# Reviewing a minibinder against molybdopterin-guanine dinucleotide biosynthesis protein B

The starting design was a 73-residue minibinder that laid its second and third helices against bacterial molybdopterin-guanine dinucleotide biosynthesis protein B. All structures and binding effects described here were computed, not measured in a laboratory.

Target: MNVIGFAGWSGSGKTTLVEQVVALLSARGRVVSLIKHAHHRFDIDHEGKDSWRHRHAGCREVLISSGVRWSLMHELRGEDEMPLTALLDKLSPCDLVLVEGFKRARIPKIEVRRTEVTEPAFYPDDADIVAVATDIALPTPLPQLDINDPAAVADFIEAFFALPAAR

Starting design: MSEEELRRRIRELYERYRREFLEEHGIELEEPSEEIIQNFVFIASMGRSVDLASLARLVYYHLRSQFAFALRR

Co-folded model of the target and the binder:
Amino acid sequence: MNVIGFAGWSGSGKTTLVEQVVALLSARGRVVSLIKHAHHRFDIDHEGKDSWRHRHAGCREVLISSGVRWSLMHELRGEDEMPLTALLDKLSPCDLVLVEGFKRARIPKIEVRRTEVTEPAFYPDDADIVAVATDIALPTPLPQLDINDPAAVADFIEAFFALPAAR
Amino acid sequence: MSEEELRRRIRELYERYRREFLEEHGIELEEPSEEIIQNFVFIASMGRSVDLASLARLVYYHLRSQFAFALRR
Repeated sequence: MNVIGFAGWSGSGKTTLVEQVVALLSARGRVVSLIKHAHHRFDIDHEGKDSWRHRHAGCREVLISSGVRWSLMHELRGEDEMPLTALLDKLSPCDLVLVEGFKRARIPKIEVRRTEVTEPAFYPDDADIVAVATDIALPTPLPQLDINDPAAVADFIEAFFALPAAR
Repeated sequence: MSEEELRRRIRELYERYRREFLEEHGIELEEPSEEIIQNFVFIASMGRSVDLASLARLVYYHLRSQFAFALRR
């Protein structure tokens, strides 16, 4: 399974870049999945929906299915948070998994950084950073990708995993 | 670094890590194809400079992705 992460501070442009890269890889015919680490509780339901009501009534899991999509919502209810390796096992076969968050995970990562970010860069202290996507030259021999050129980032990823030529 | 020297360094790193994976885990990874070598030449061109440590990191994680797949057996 080809797994690569995106690391970056708030305001780095990470989420925008990931969205653009997904769009490009998908347009090239790649099957792309995403895992995102949410920092706070989240709910993709609306209050009053049947699935919301079933979960708040006590269902541990609610599965919704239609002719267009399906989803499974699992309530932890005091269980430990699932590690990234277990989350990867939940995904169907795909060409590539992009990971947003999980910055301490031992996976290859692209650090995303704009000049506006004042926090310390990750790449000097994180041996799992394999490239930087940035808007200025950084003092590193790592591959340096233009954050404003998401095609270059997609090209890097495809070359890095030696993905077969797209159909 | 010349492209010829870059290709030689990539092959050396590939062989080093293939040997390490075999010794540590008993898994023999395939030799690099010319396409894979060319991919790393392309990736190296994205850097402002190329050093052995950065190149080693790239080759290692490429091979580790193949190795992680083999380990799931």

Binder Ile43, Met46 and Leu58 together covered a hydrophobic patch around target Pro143, Phe156 and Phe160. Nearby, binder Asn39, Arg57 and His62 hydrogen-bonded to the target's backbone, while binder Arg72 formed a salt bridge with target Asp89.

## D51Y

D51Y greatly reduced predicted binding relative to the starting design. The binder's loop aspartate had rested on target Pro141. Tyrosine may have been too bulky there, but the mutant could not be placed reliably enough to tell.

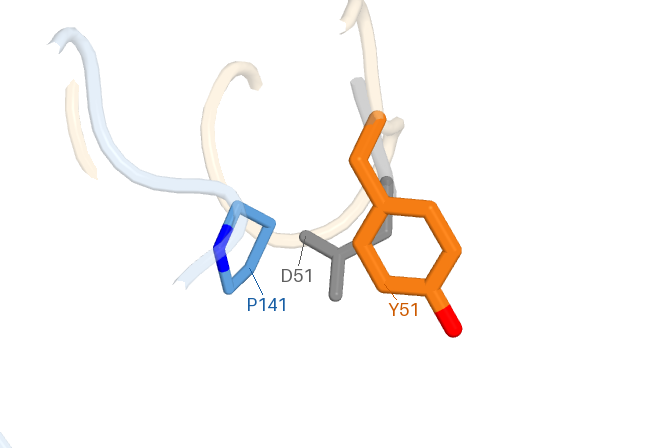
D51Y beside target Pro141, with the old side chain gray, the new one orange and target residues blue. These views use one predicted model apiece and draw its polar contacts as dashes; only those that persist from model to model count as bonds in the text.

## M46I

M46I scored below the starting design. In helix 2, methionine had packed against target Pro143, Leu145 and Phe156, its backbone hydrogen-bonded to that of Gln144. Isoleucine held no steady contact, the pose shifted, and binder Arg48 and Ser54 lost their packing. Branching next to the backbone probably suited this site poorly.

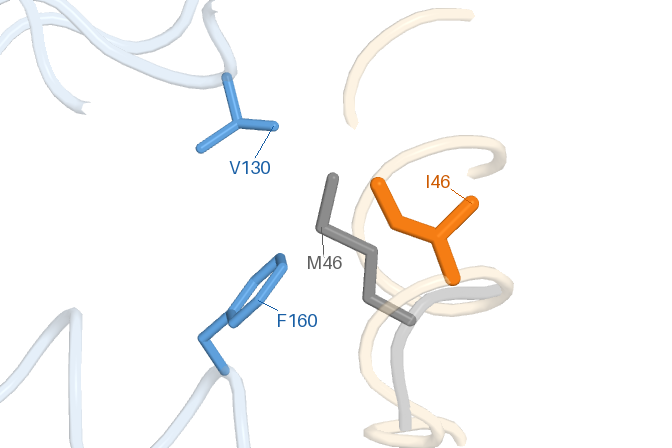
M46I with target Val130 and Phe160, the old binder laid onto the new pose.

## N39L and I43L

Together, N39L and I43L were predicted to weaken binding sharply. In helix 2, Asn39 had bonded to the backbone of target Ala159, and Ile43 had sat on the hydrophobic patch. No dependable pose emerged. Leucine's side chain cannot hydrogen-bond, but either mutation could have been responsible.

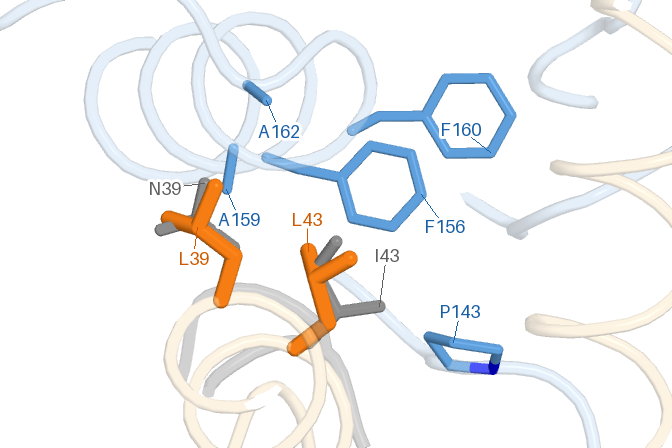
N39L and I43L near target Pro143, Phe156, Ala159 and Phe160.

## F42L and D51P

The F42L and D51P mutant scored far below the starting design, and its placement was uncertain. Phe42, in helix 2, had covered target Asp155 and Ala159. Leucine may have offered too little surface, or proline may have distorted the binder's loop beside target Pro141.

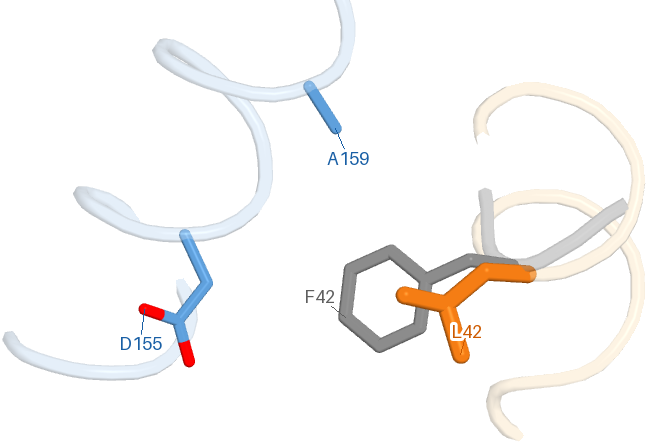
F42L with target Asp155 and Ala159, the mutant laid onto the earlier pose.

## F42M and S65T

Predicted binding fell steeply with F42M and S65T, leaving no trustworthy pose. Methionine replaced a flat ring with a flexible chain, while threonine added a branch where Ser65, in helix 3, had met target Phe161. Their effects could not be separated.

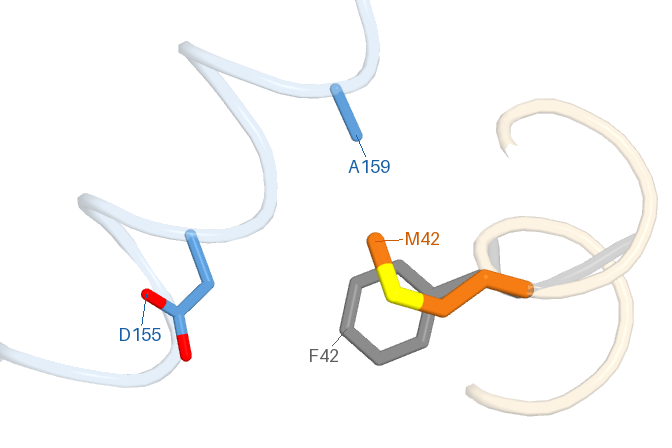
F42M beside target Asp155 and Ala159.

## M46R

M46R was predicted to destabilize the complex severely. The binder found no convincing position, plausibly because a charged group is costly to bury among target Pro143, Leu145 and Phe156, where methionine had lain.

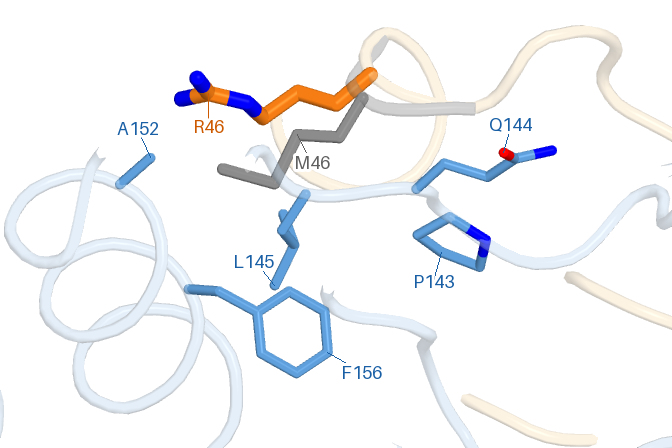
M46R among target Pro143, Gln144, Leu145 and Phe156.

## E30R and Q66K

E30R and Q66K improved predicted binding, and this mutant became the running best. In helix 3, Lys66 hydrogen-bonded to the backbone of target Phe161, whereas glutamine had made no lasting contact. Binder loop residue 30 stayed unengaged, and binder Ile43 and Arg48 lost some packing. The new bond offered a plausible explanation, though neither mutation was tested alone.

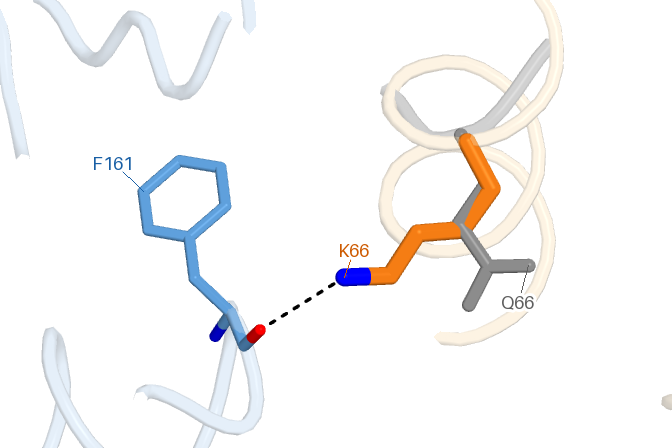
Q66K beside target Phe161.

## S54N and R57W

S54N with R57W scored below the running best. In helix 3, residue 54 only grazed target Pro141 and Leu142, before and after. Tryptophan kept arginine's bond to the backbone of target Ala127 but lost the one to Ile129, along with packing on Ala127 and Val130. Binder Leu58 also left target Phe156, suggesting a less snug helix.

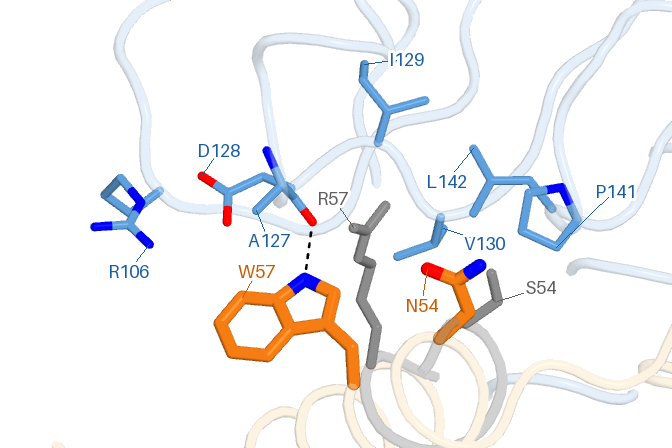
S54N and R57W near target Ala127, Ile129, Val130, Pro141 and Leu142.

## N39Y and H62M

Combining N39Y and H62M greatly reduced predicted binding. Binder Asn39 and His62 had bonded to the backbone of target Ala159 and Phe160, respectively. Losing these polar anchors may explain why the mutant lacked a well-defined pose.

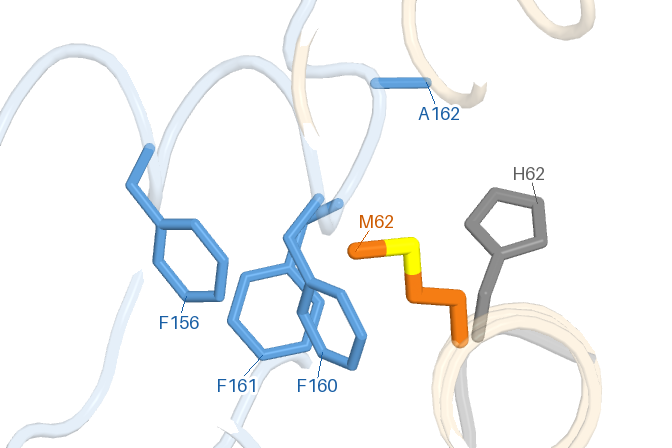
H62M near target Phe156, Phe160 and Phe161, the mutant laid onto the earlier pose.

## R57W and S65N

R57W paired with S65N scored far below the running best. Tryptophan again lost the bond to target Ile129, and Asn65 only brushed target Phe161. Binder Leu58 came off target Phe156 and Phe160, and binder Arg64 lost a bond to the backbone of target Arg106, so the disturbance appeared to spread along helix 3.

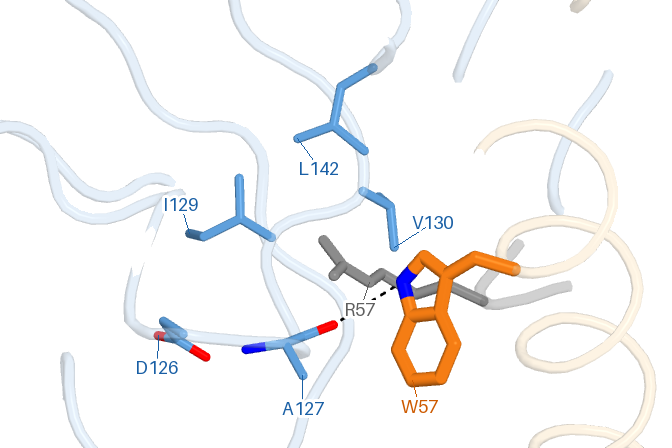
R57W near target Ala127, Ile129 and Val130.

## I43V

I43V was predicted to weaken binding greatly. Valine, one carbon smaller, still touched target Phe156 and Ala159 but no longer reached Phe160, and binder Asn39 lost its hydrogen bond. Isoleucine's extra reach apparently helped seat helix 2.

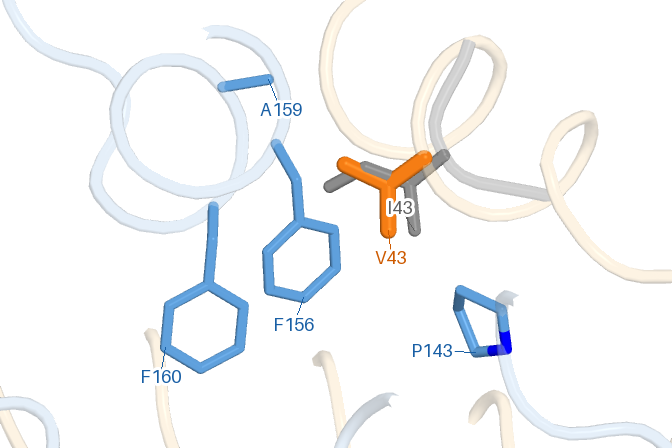
I43V with target Pro143, Phe156, Ala159 and Phe160.

## R48A

With R48A, predicted binding dropped sharply. In the running best, this loop arginine had hydrogen-bonded to the backbone of target Leu138. Alanine made no stable contact, suggesting that the long donor had secured this edge of the interface.

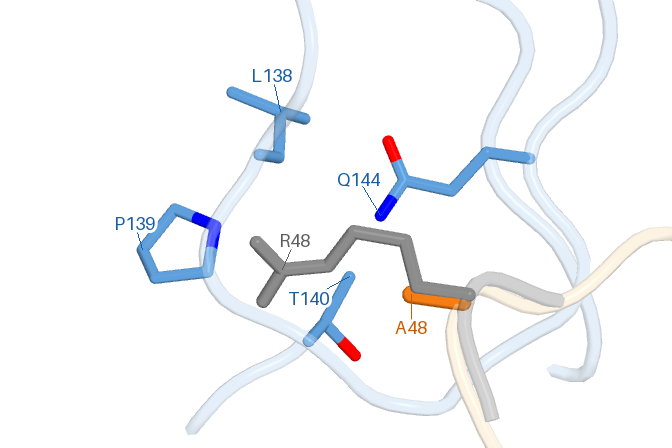
R48A near target Leu138, Pro139, Thr140 and Gln144.

## S33T and F42Y

S33T and F42Y scored above the running best, and both were carried forward. Binder loop residue 33 had no persistent target contact in either form. Tyr42 kept an aromatic ring on target Ala159 but no longer packed against Asp155. A like-charge approach between binder Arg64 and target Arg106 disappeared, which may have helped, but the contacts did not clearly explain the gain.

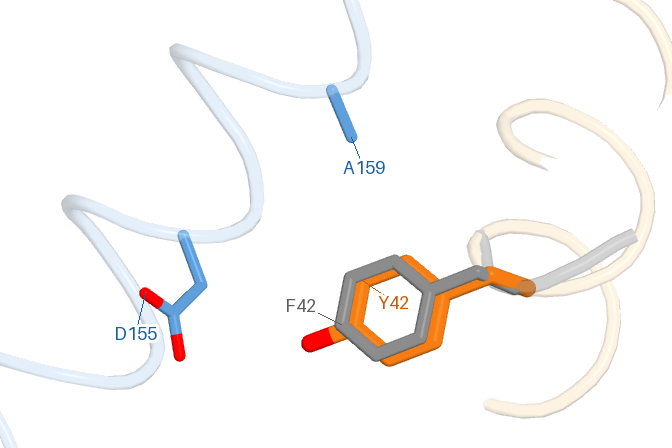
F42Y beside target Asp155 and Ala159.

## S65L

S65L was predicted to destabilize the complex heavily, and no reliable arrangement was found. Binder Ser65 had fitted against target Phe161. Although leucine often pairs well with aromatic rings, there was probably too little room here.

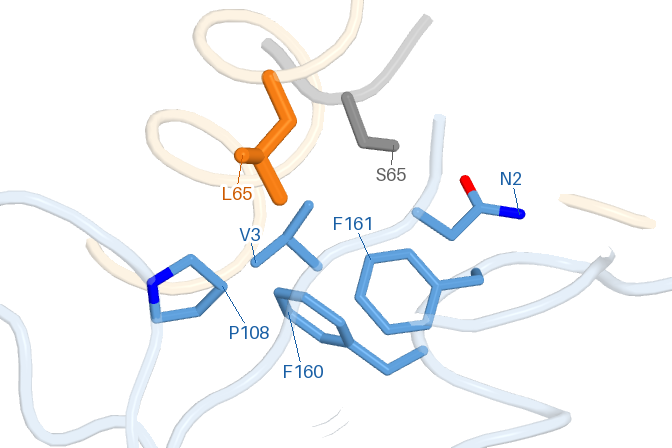
S65L near target Asn2, Pro108, Phe160 and Phe161.

## I43W and M46S

The mutant carrying I43W and M46S scored far below the running best and had no credible pose. Tryptophan may have crowded the target's hydrophobic patch, while serine probably left target Pro143 and Leu145 poorly covered.

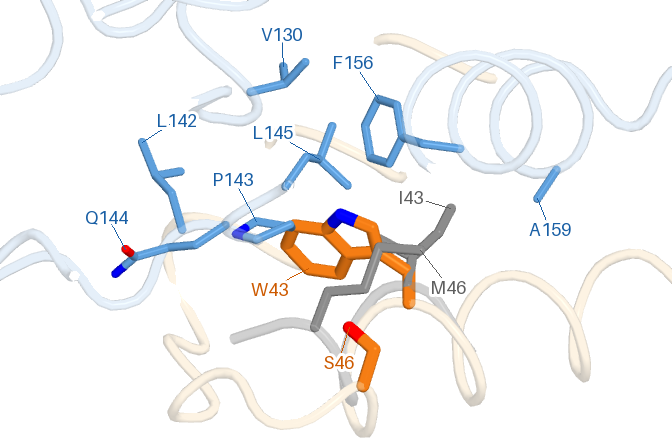
I43W and M46S near target Pro143, Leu145 and Phe156, the mutant laid onto the earlier pose.

## M46L

M46L was predicted to strengthen binding and joined the running best. Leucine retained the packing on target Pro143 and the backbone bond with Gln144, but gave up Leu145 and Phe156. The contacts alone did not explain the improvement. Leucine is less flexible than methionine and suits helices better than isoleucine, so it may have steadied helix 2.

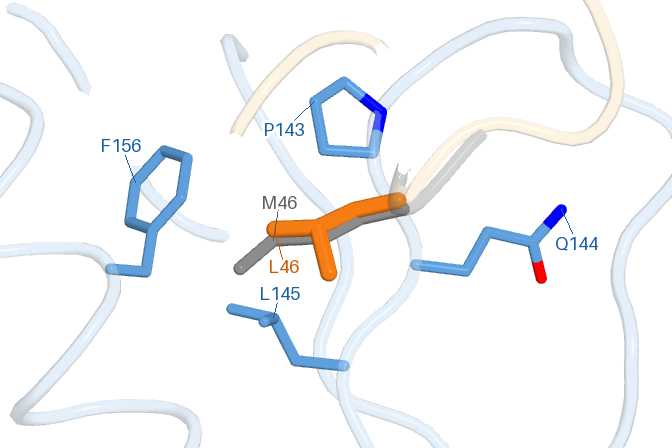
M46L with target Pro143, Gln144, Leu145 and Phe156.

## Y61A

Y61A left predicted binding essentially unchanged and was not kept. In helix 3, alanine still touched target Phe160 but lost tyrosine's contacts with Ile107, Pro108 and Asp128, including a hydrogen bond. Binder Ser54, Arg57 and His62 gained packing, perhaps compensating, although binder Arg57 lost its bond to target Ala127 and binder Leu58 left target Phe160.

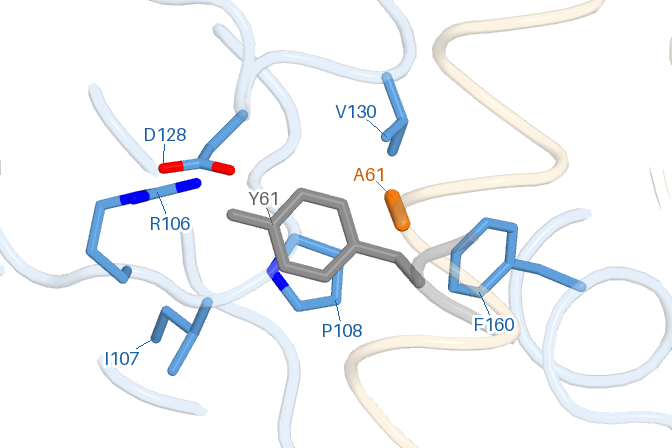
Y61A with target Ile107, Pro108, Asp128 and Phe160.

## R48K and S65E

R48K and S65E together reduced predicted binding by a wide margin. Binder Arg48 by now only skimmed the target around Leu138, as did lysine, and Glu65 still lay against target Phe161. These similar contacts left the loss unexplained, though a carboxylate beside a hydrophobic surface may have been costly.

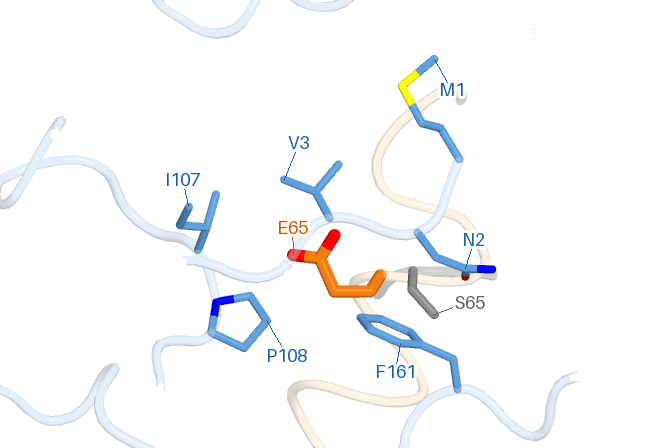
S65E near target Met1, Val3, Pro108 and Phe161.

## The design with E30R, S33T, F42Y, M46L and Q66K

The best design overall carried these five mutations. It scored far above the starting design in predicted binding, with a confidently modelled interface.

Final design: MSEEELRRRIRELYERYRREFLEEHGIELREPTEEIIQNFVYIASLGRSVDLASLARLVYYHLRSKFAFALRR

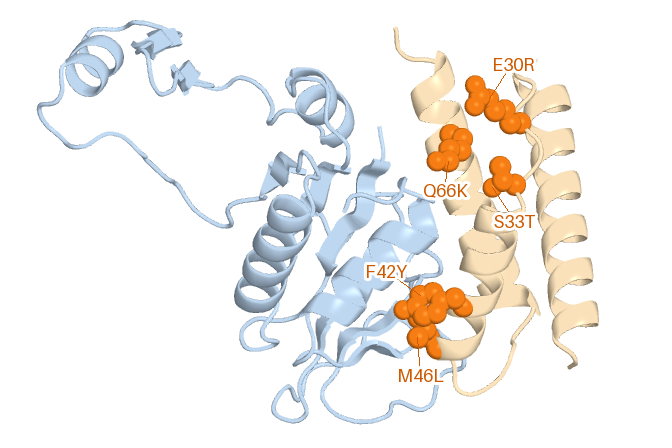
The final complex, with the target pale blue, the binder pale orange and side chains that differ from the start as orange spheres.

## What the predictions favored

The predictions favored closely fitted aliphatic side chains on the target's Pro143, Phe156 and Phe160 patch: isoleucine at binder position 43 and leucine at 46, beside Leu58, which was never varied. Valine at 43 and isoleucine or arginine at 46 were disfavored. An aromatic ring at binder position 42 and a small serine at 65 appeared preferable, although much of that evidence came from paired mutations. Binder Tyr61 was dispensable despite its broad contacts.

Around that core, the favored designs offered hydrogen bonds to the target's backbone through binder Asn39, Arg57, His62 and Lys66, and retained Arg48, although its contact varied. The predictions argued for preserving these polar side chains and against trading them for hydrophobic ones, burying charge in the core or enlarging Ser65.